The starting design was a 65-residue minibinder that set its second and third helices against a transcriptional repressor from Chengkuizengella.

Target sequence: MSSQLEHALKQLKTSGVRMTPQRHAILSFMLKTHTHPSVDDIFKALGDQFPNMSVATIYNNLKVFLEAGLVRELTFGDGASRFDANVDEHYHAICDDCGKIVDFHSPPLYQIEEIASEKTGFIVKHHRMEVHGTCQQCSEA

Starting binder sequence: SRRRELERQARRFRRAFERAKERDDPAAYDALLEAMSEYFYGNGADPELADRLFWELFDLYKEAR

Predicted starting complex, target first:
């Protein structure tokens, strides 16, 4: 959680986004939840703390987080959109000998985004990566 | 005043980060970052000062590492 919080706060600062209590509360909720809440779910969860906060305000804050790469929007055909702050929790390993692709899980490697920002001057929003090598089956030949 | 209270809490967070660094205690860093974020951004009083103090503490923490 602290790695995600640090990343989120840096991304919002770099994007010129000013933090408000409502925005911070929505961000914190998204980072702590292990569910995929809709706007209505967030409205209900935060309603006691912010009784005058509208669903429009929540959605506008989620759009800020979407544009910053901090959440992704999950859409299902008949249902309301859901939101997930746990973007890209897995990577791929590719065997150069046989072409096998194996998924593996790791927390996002945010250090590579920091390095890229320092080296290129980009405002980095996200990354993808894969590793290449020889799978166990090929290495035993 | 509210300004004086924010500055007092910033000094308390500064000392707590310094102690956590001296002990090389990663869990204390995590807890302090979360507490600092909630304190400075969670209530809305003097948001410009709160934002400035938060990032000064954060930058100081990163420099110390």
């Amino acid at each position: 959680m602290s790695s995600q919080l640090e990343h989120a706060l840096k991304q919002l600062k770099t994007s010129g986004v000013r933090m408000t209590p409502q925005r911070h509360a929505i961000l914190s909720f998204m980072l702590k939840t292990h569910t995929h809440p809709s706007v209505d779910d967030i409205f209900k969860a935060l309603g006691d703390q912010f009784p005058n906060m509208s669903v429009a305000t929540i959605y506008n804050n989620l759009k800020v987080f979407l544009e910053a790469g901090l959440v992704r929007e999950l859409t299902f055909g008949d249902g309301a959109s859901r939101f997930d702050a746990n973007v890209d929790e897995h990577y791929h390993a590719i065997c150069d000998d046989c072409g096998k692709i194996v998924d593996f899980h790791s927390p996002p490697l945010y250090q590579i985004e920091e390095i890229a920002s320092e080296k290129t001057g980009f405002i980095v929003k996200h990354h993808r990566m894969e590793v290449h090598g020889t799978c166990q089956q090929c290495s035993e030949a | 005043s509210r300004r004086r209270e924010l500055e007092r809490q910033a000094r308390r967070f500064r000392r707590a980060f310094e102690r956590a660094k001296e002990r090389d205690d990663p869990a204390a860093y995590d807890a302090l970052l979360e507490a600092m974020s909630e304190y400075f951004y969670g209530n809305g009083a003097d948001p410009e000062l709160a934002d400035r103090l938060f990032w000064e503490l954060f930058d100081l923490y990163k420099e110390a590492r």

On binder helix 2, D30 and S37 hydrogen-bonded to target S2 and H24, respectively. Binder L33 met target E6, E34 lay against target M1 and L5, and Y41 rested on target M19 and H24. On binder helix 3, F54, W55 and F58 together covered target E6, L9, K10 and K13, while K62 sat near the like charge of target K10.

All structures and changes in binding described here were computed, and none was measured. Each set of changes was made to the current lead, meaning the best predicted binder up to that point.

The first design, E34D/E38D/Y41L/F58Y, was a poorer predicted binder than the start. It shortened the side chains facing target M1, L5, M19 and H24 and added a hydroxyl to the ring beside target E6 and K10. It could not be placed reliably on the target, so its new contacts were unknown.

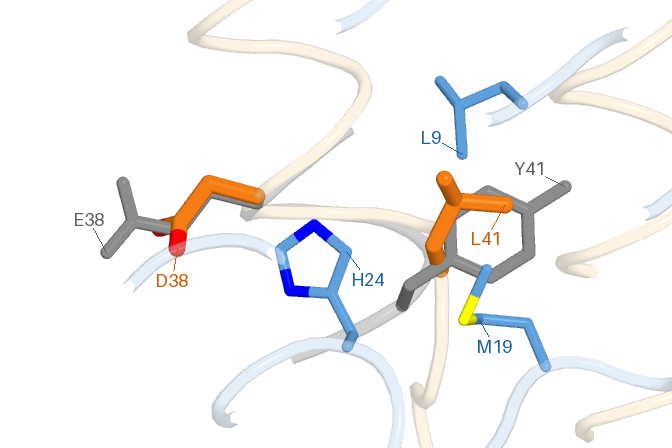
Y41L and E38D are overlaid on the starting pose near target L9, M19 and H24, with old side chains gray, new ones orange and target residues blue. Throughout, dashed lines are the polar contacts of just the one model drawn; a bond that most other predictions lack is treated as absent in the text.

Q9R/S37L/Y41F/K62L gave a much better predicted binder and became the current lead. Binder L37 traded the serine's hydrogen bond for packing against target L5, L9 and H24, and F41 kept the tyrosine's partners while adding target T20. Binder L62 lay against target E6 and K10, whereas R9 made no lasting contact. Elsewhere, binder L33 reached target L9, D51 engaged target R18 and the M19 backbone, and F58 lost touch with target E6. Greater nonpolar burial and relief of charge repulsion probably helped, although no change was isolated.

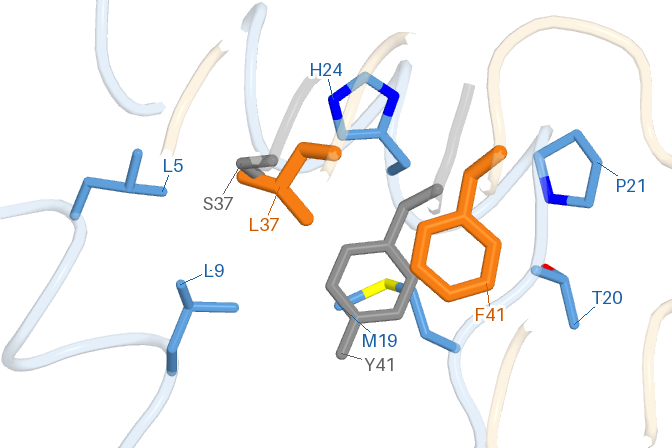
Y41F and S37L are shown with target L5, L9, M19, T20, P21 and H24.

With D30Q/L37V/E48R/F58M, the design was a much poorer predicted binder than the current lead, and its placement was uncertain. Valine may have been too short to span target L5, L9 and H24, and the new arginine put a positive charge near target R18. The hydrogen bond to target S2 and the aromatic cover over target L9 and K10 were also at stake.

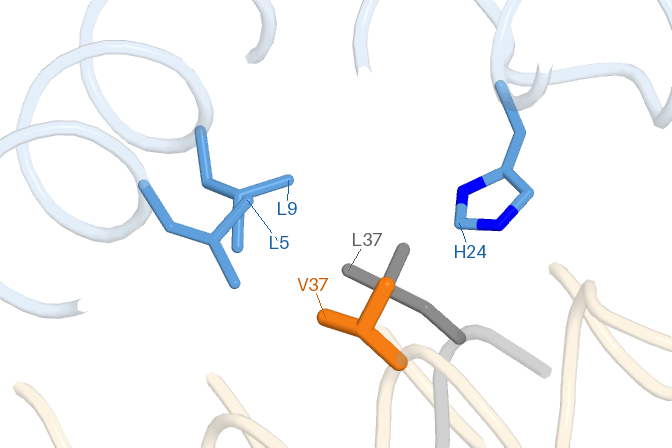
L37V is shown beside target L5, L9 and H24.

D30L/E48D/Y61V/L62A also made a far poorer predicted binder. Binder L30 still touched target S2 but lost its hydrogen bond, and the smaller V61 and A62 gave up the contacts with target E6 and K10. Binder R65 also left target E6. A new salt bridge from binder D48 to target R18 and a hydrogen bond from binder Y29 to target E6 apparently did not compensate.

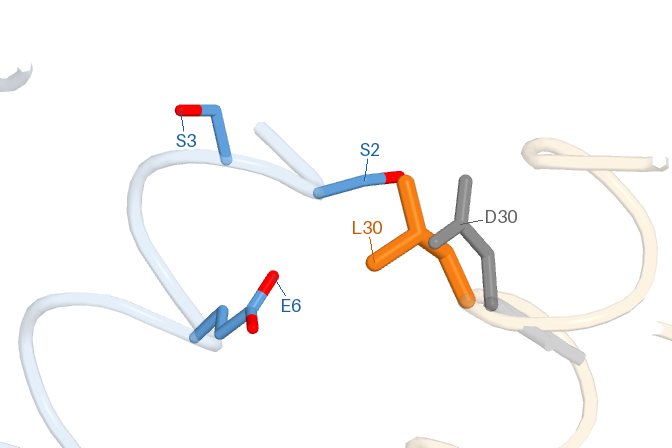
D30L is shown with target S2, S3 and E6.

The design carrying F41Y/G44Q/D51S was a much poorer predicted binder. Binder Y41 kept target M19 but lost T20 and H24, and Q44 lacked the glycine's faint contact with target P21. Binder S51 stayed against target R18 without bonding to the M19 backbone. Together these losses suggested a looser fit around the target loop.

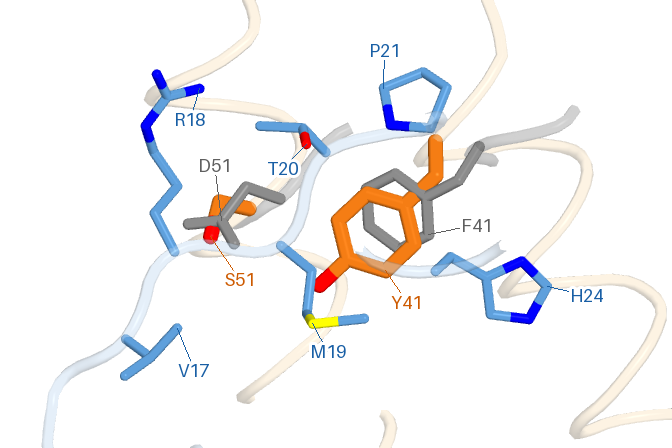
F41Y and D51S are shown along target V17 to P21 and H24.

E38K/F41M/D51T/F54M yielded a far poorer predicted binder, with no dependable position on the target. Flexible methionines replaced the rings that had met target L9, M19, T20 and H24, and the binder lost negative charge near target R18 and H24. Either loss could have mattered.

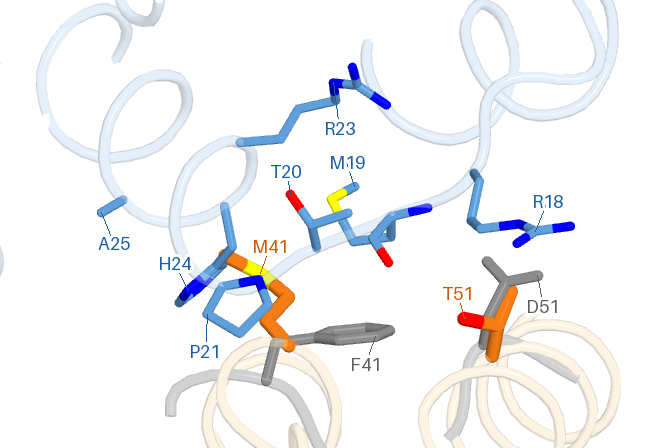
F41M and D51T are overlaid on the lead's pose near target R18 to P21 and R23 to A25.

Introducing D30N/F41Y/L62P produced a much poorer predicted binder whose contacts could not be assigned. Proline removed the leucine lying against target E6 and K10 and may have distorted the end of binder helix 3. The side chains facing target S2 and M19 changed too, so the cause remained open.

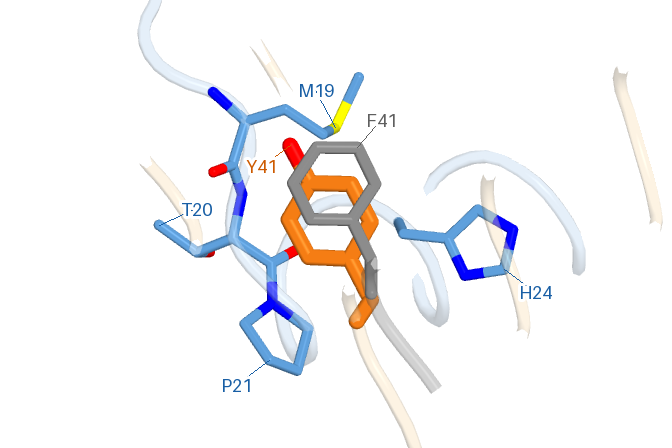
F41Y is overlaid on the lead's pose beside target M19, T20, P21 and H24.

L33A/G44W/D51W/L62H was a far poorer predicted binder and had no well-defined placement. Alanine cut back the side chain covering target L5 and L9, and histidine made the one beside target E6 and K10 more polar. The tryptophans may have crowded the target loop, one of them replacing the aspartate bonded to its backbone.

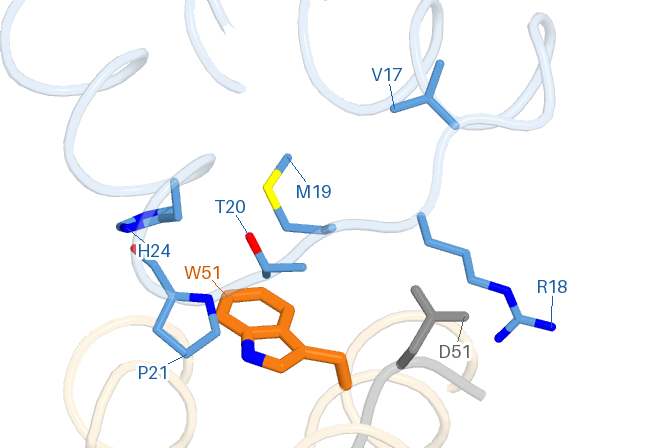
D51W is shown against target V17 to P21 and H24.

From F41Y/N43V/Y61K came another much poorer predicted binder, again without a trustworthy interface. Binder Y61 had leaned on target E6 and hydrogen-bonded to it. Lysine could in principle pair with that glutamate, but it lacked the ring and may have been repelled by target K10. Its effect could not be separated from the hydroxyl added at binder position 41 or the change at N43, which had made no stable contact.

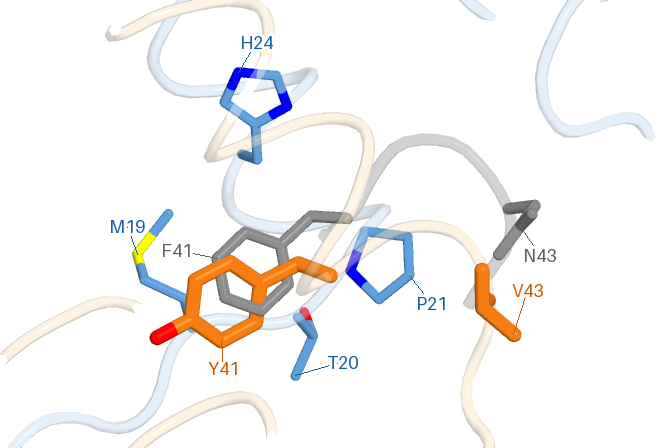
F41Y and N43V are shown with target M19, T20, P21 and H24.

The single change F58L made the design a far poorer predicted binder. Binder F58 had lain across target L9 and K10, and with leucine the complex could no longer be modelled reliably. Because leucine is also nonpolar, the position appeared to need the size or flat shape of the ring.

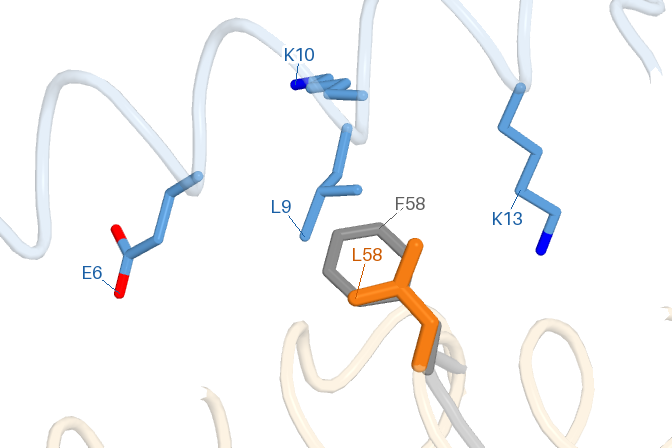
F58L is shown among target E6, L9, K10 and K13.

The single change P47E gave a better predicted binder and was carried forward. The proline, in the loop before binder helix 3, had made no lasting contact, and the glutamate only grazed target R18. Neighboring binder D46, however, gained a salt bridge to target R18 and contact with T20. The benefit may therefore have been indirect, with a freer, more acidic loop settling against the arginine.

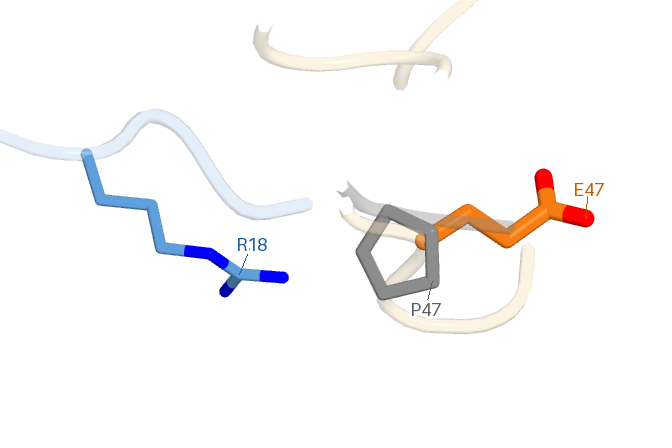
P47E is shown near target R18.

Against this new lead, F41L/F58Y/Y61K was a much poorer predicted binder, and where it sat was unclear. It removed the rings that had met target M19 to P21, H24 and E6, and added a hydroxyl to the one over target L9, K10 and K13. Disturbed aromatic packing was a plausible cause.

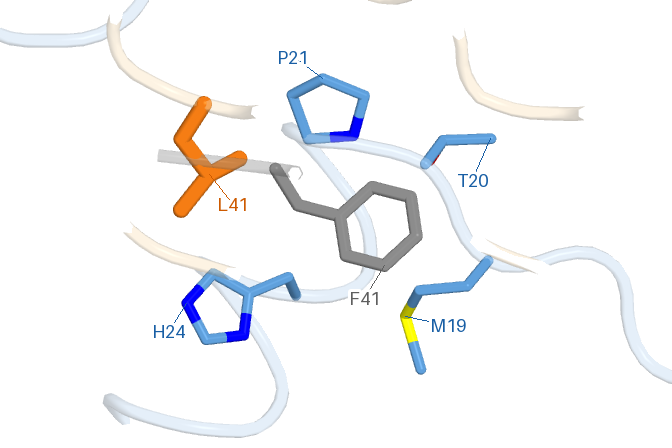
F41L is overlaid on the lead's pose by target M19, T20, P21 and H24.

F17L/Y39F/E48D proved a better predicted binder and became the current lead. Where binder E48 had only brushed target R18, D48 formed a salt bridge, and binder L62 regained contact with target E6. Binder positions 17 and 39 had no steady partner on the target before or after, though they may have affected the fold. The salt bridge may have contributed, but it had also appeared in the much poorer D30L/E48D/Y61V/L62A design and so did not guarantee a gain.

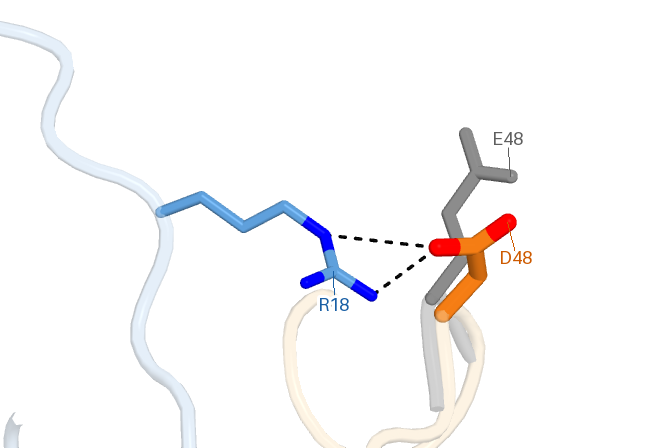
E48D is shown beside target R18.

With D46G/F54S/L62M/R65E, the result was a much poorer predicted binder that could not be positioned with any certainty. Glycine removed a salt bridge to target R18, serine took away the ring on target L9, and methionine replaced the leucine against target E6 and K10. Glutamate at binder position 65 may also have turned an attraction to target E6 into a repulsion.

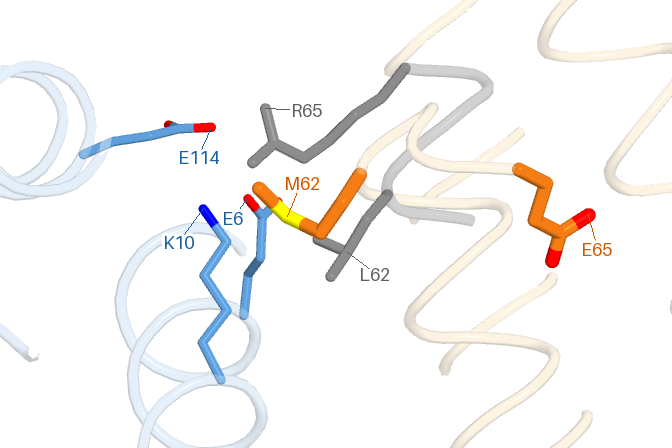
L62M and R65E are overlaid on the lead's pose with target E6, K10 and E114.

E38L/D51L/R65Y left a far poorer predicted binder with an unresolved interface. Leucine had no polar group to take over the hydrogen bond from binder D51 to the target M19 backbone, and tyrosine could not reproduce the salt bridge from binder R65 to target E6. Those losses were plausible causes, although the change at binder E38, which had only skimmed target H24, could not be ruled out.

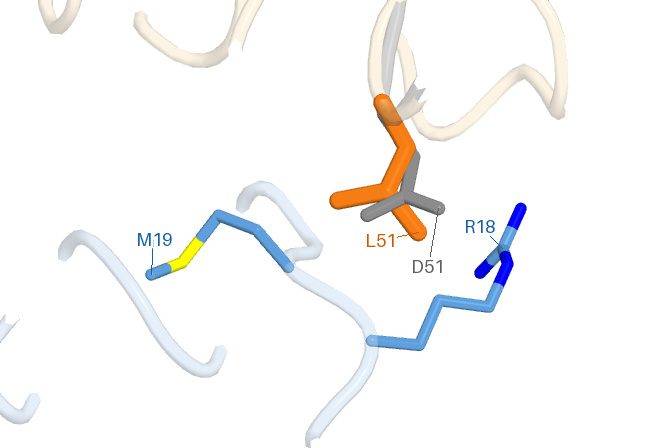
D51L is overlaid on the lead's pose beside target R18 and M19.

The L37V/A45P/E47Q/F54W design was a much poorer predicted binder, and its fit to the target was left in doubt. Two side chains that had met target L9 changed size, so valine may have left a gap while tryptophan crowded the site. The binder loop near target R18 and P21 also gained a rigid proline and lost a negative charge.

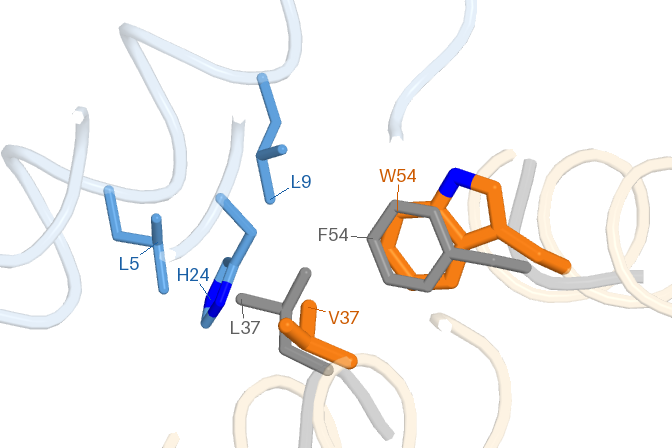
L37V and F54W are shown with target L5, L9 and H24.

R2M/E5R/A45G/D51S gave a poorer predicted binder than the current lead. Binder S51 kept the hydrogen bond to the target M19 backbone but no longer rested on R18, and G45 lost a light touch on target P21. Binder E47 gained a salt bridge to target R18, while D46 lost its own and its contact with target T20. Binder positions 2 and 5 made no lasting contact either way. A looser fit around target R18 may have accounted for the decline.

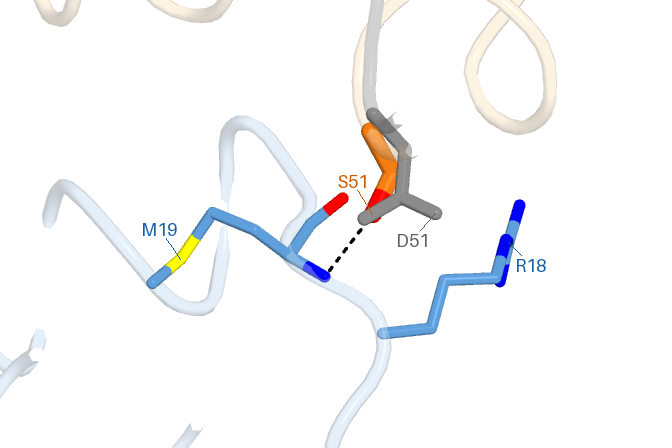
D51S is shown beside target R18 and M19.

The best design overall carried Q9R/F17L/S37L/Y39F/Y41F/P47E/E48D/K62L. It was a much better predicted binder than the start, and its interface was modelled with confidence.

Final binder sequence: SRRRELERRARRFRRALERAKERDDPAAYDALLEAMLEFFFGNGADEDLADRLFWELFDLYLEAR

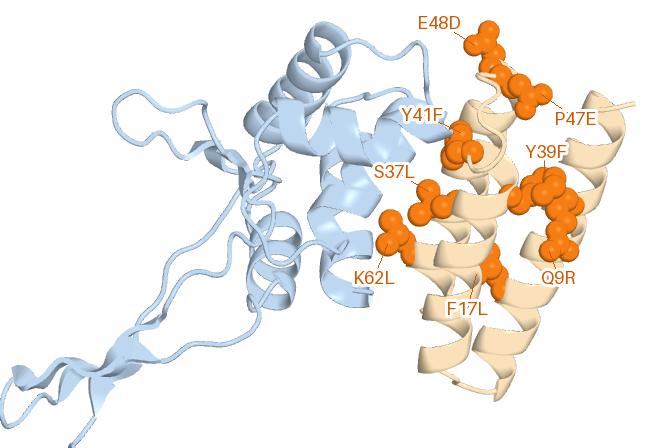
The whole final complex is shown with the target pale blue, the binder pale orange and the side chains that differ from the start as orange spheres.

The predictions favored a closely fitted nonpolar center, with binder L33 and L37 over target L5 and L9, binder F41 on target M19 to P21 and H24, and binder F54, W55 and F58 around target L9. The evidence was most direct at binder position 58, where even leucine could not stand in for the ring. Around that center, they favored acidic side chains at binder positions 46, 47, 48 and 51 facing target R18, with D51 also bonding to the target M19 backbone. At the other edge, binder Y61, L62 and R65 held target E6, while binder D30 and D59 paired with target S2 and K13, respectively. The changes to avoid appeared to be resizing the central side chains, adding hydroxyls at binder positions 41 and 58, removing the acids near target R18, and placing like charges beside target E6, K10 or R18, although most of these were tested only in combination.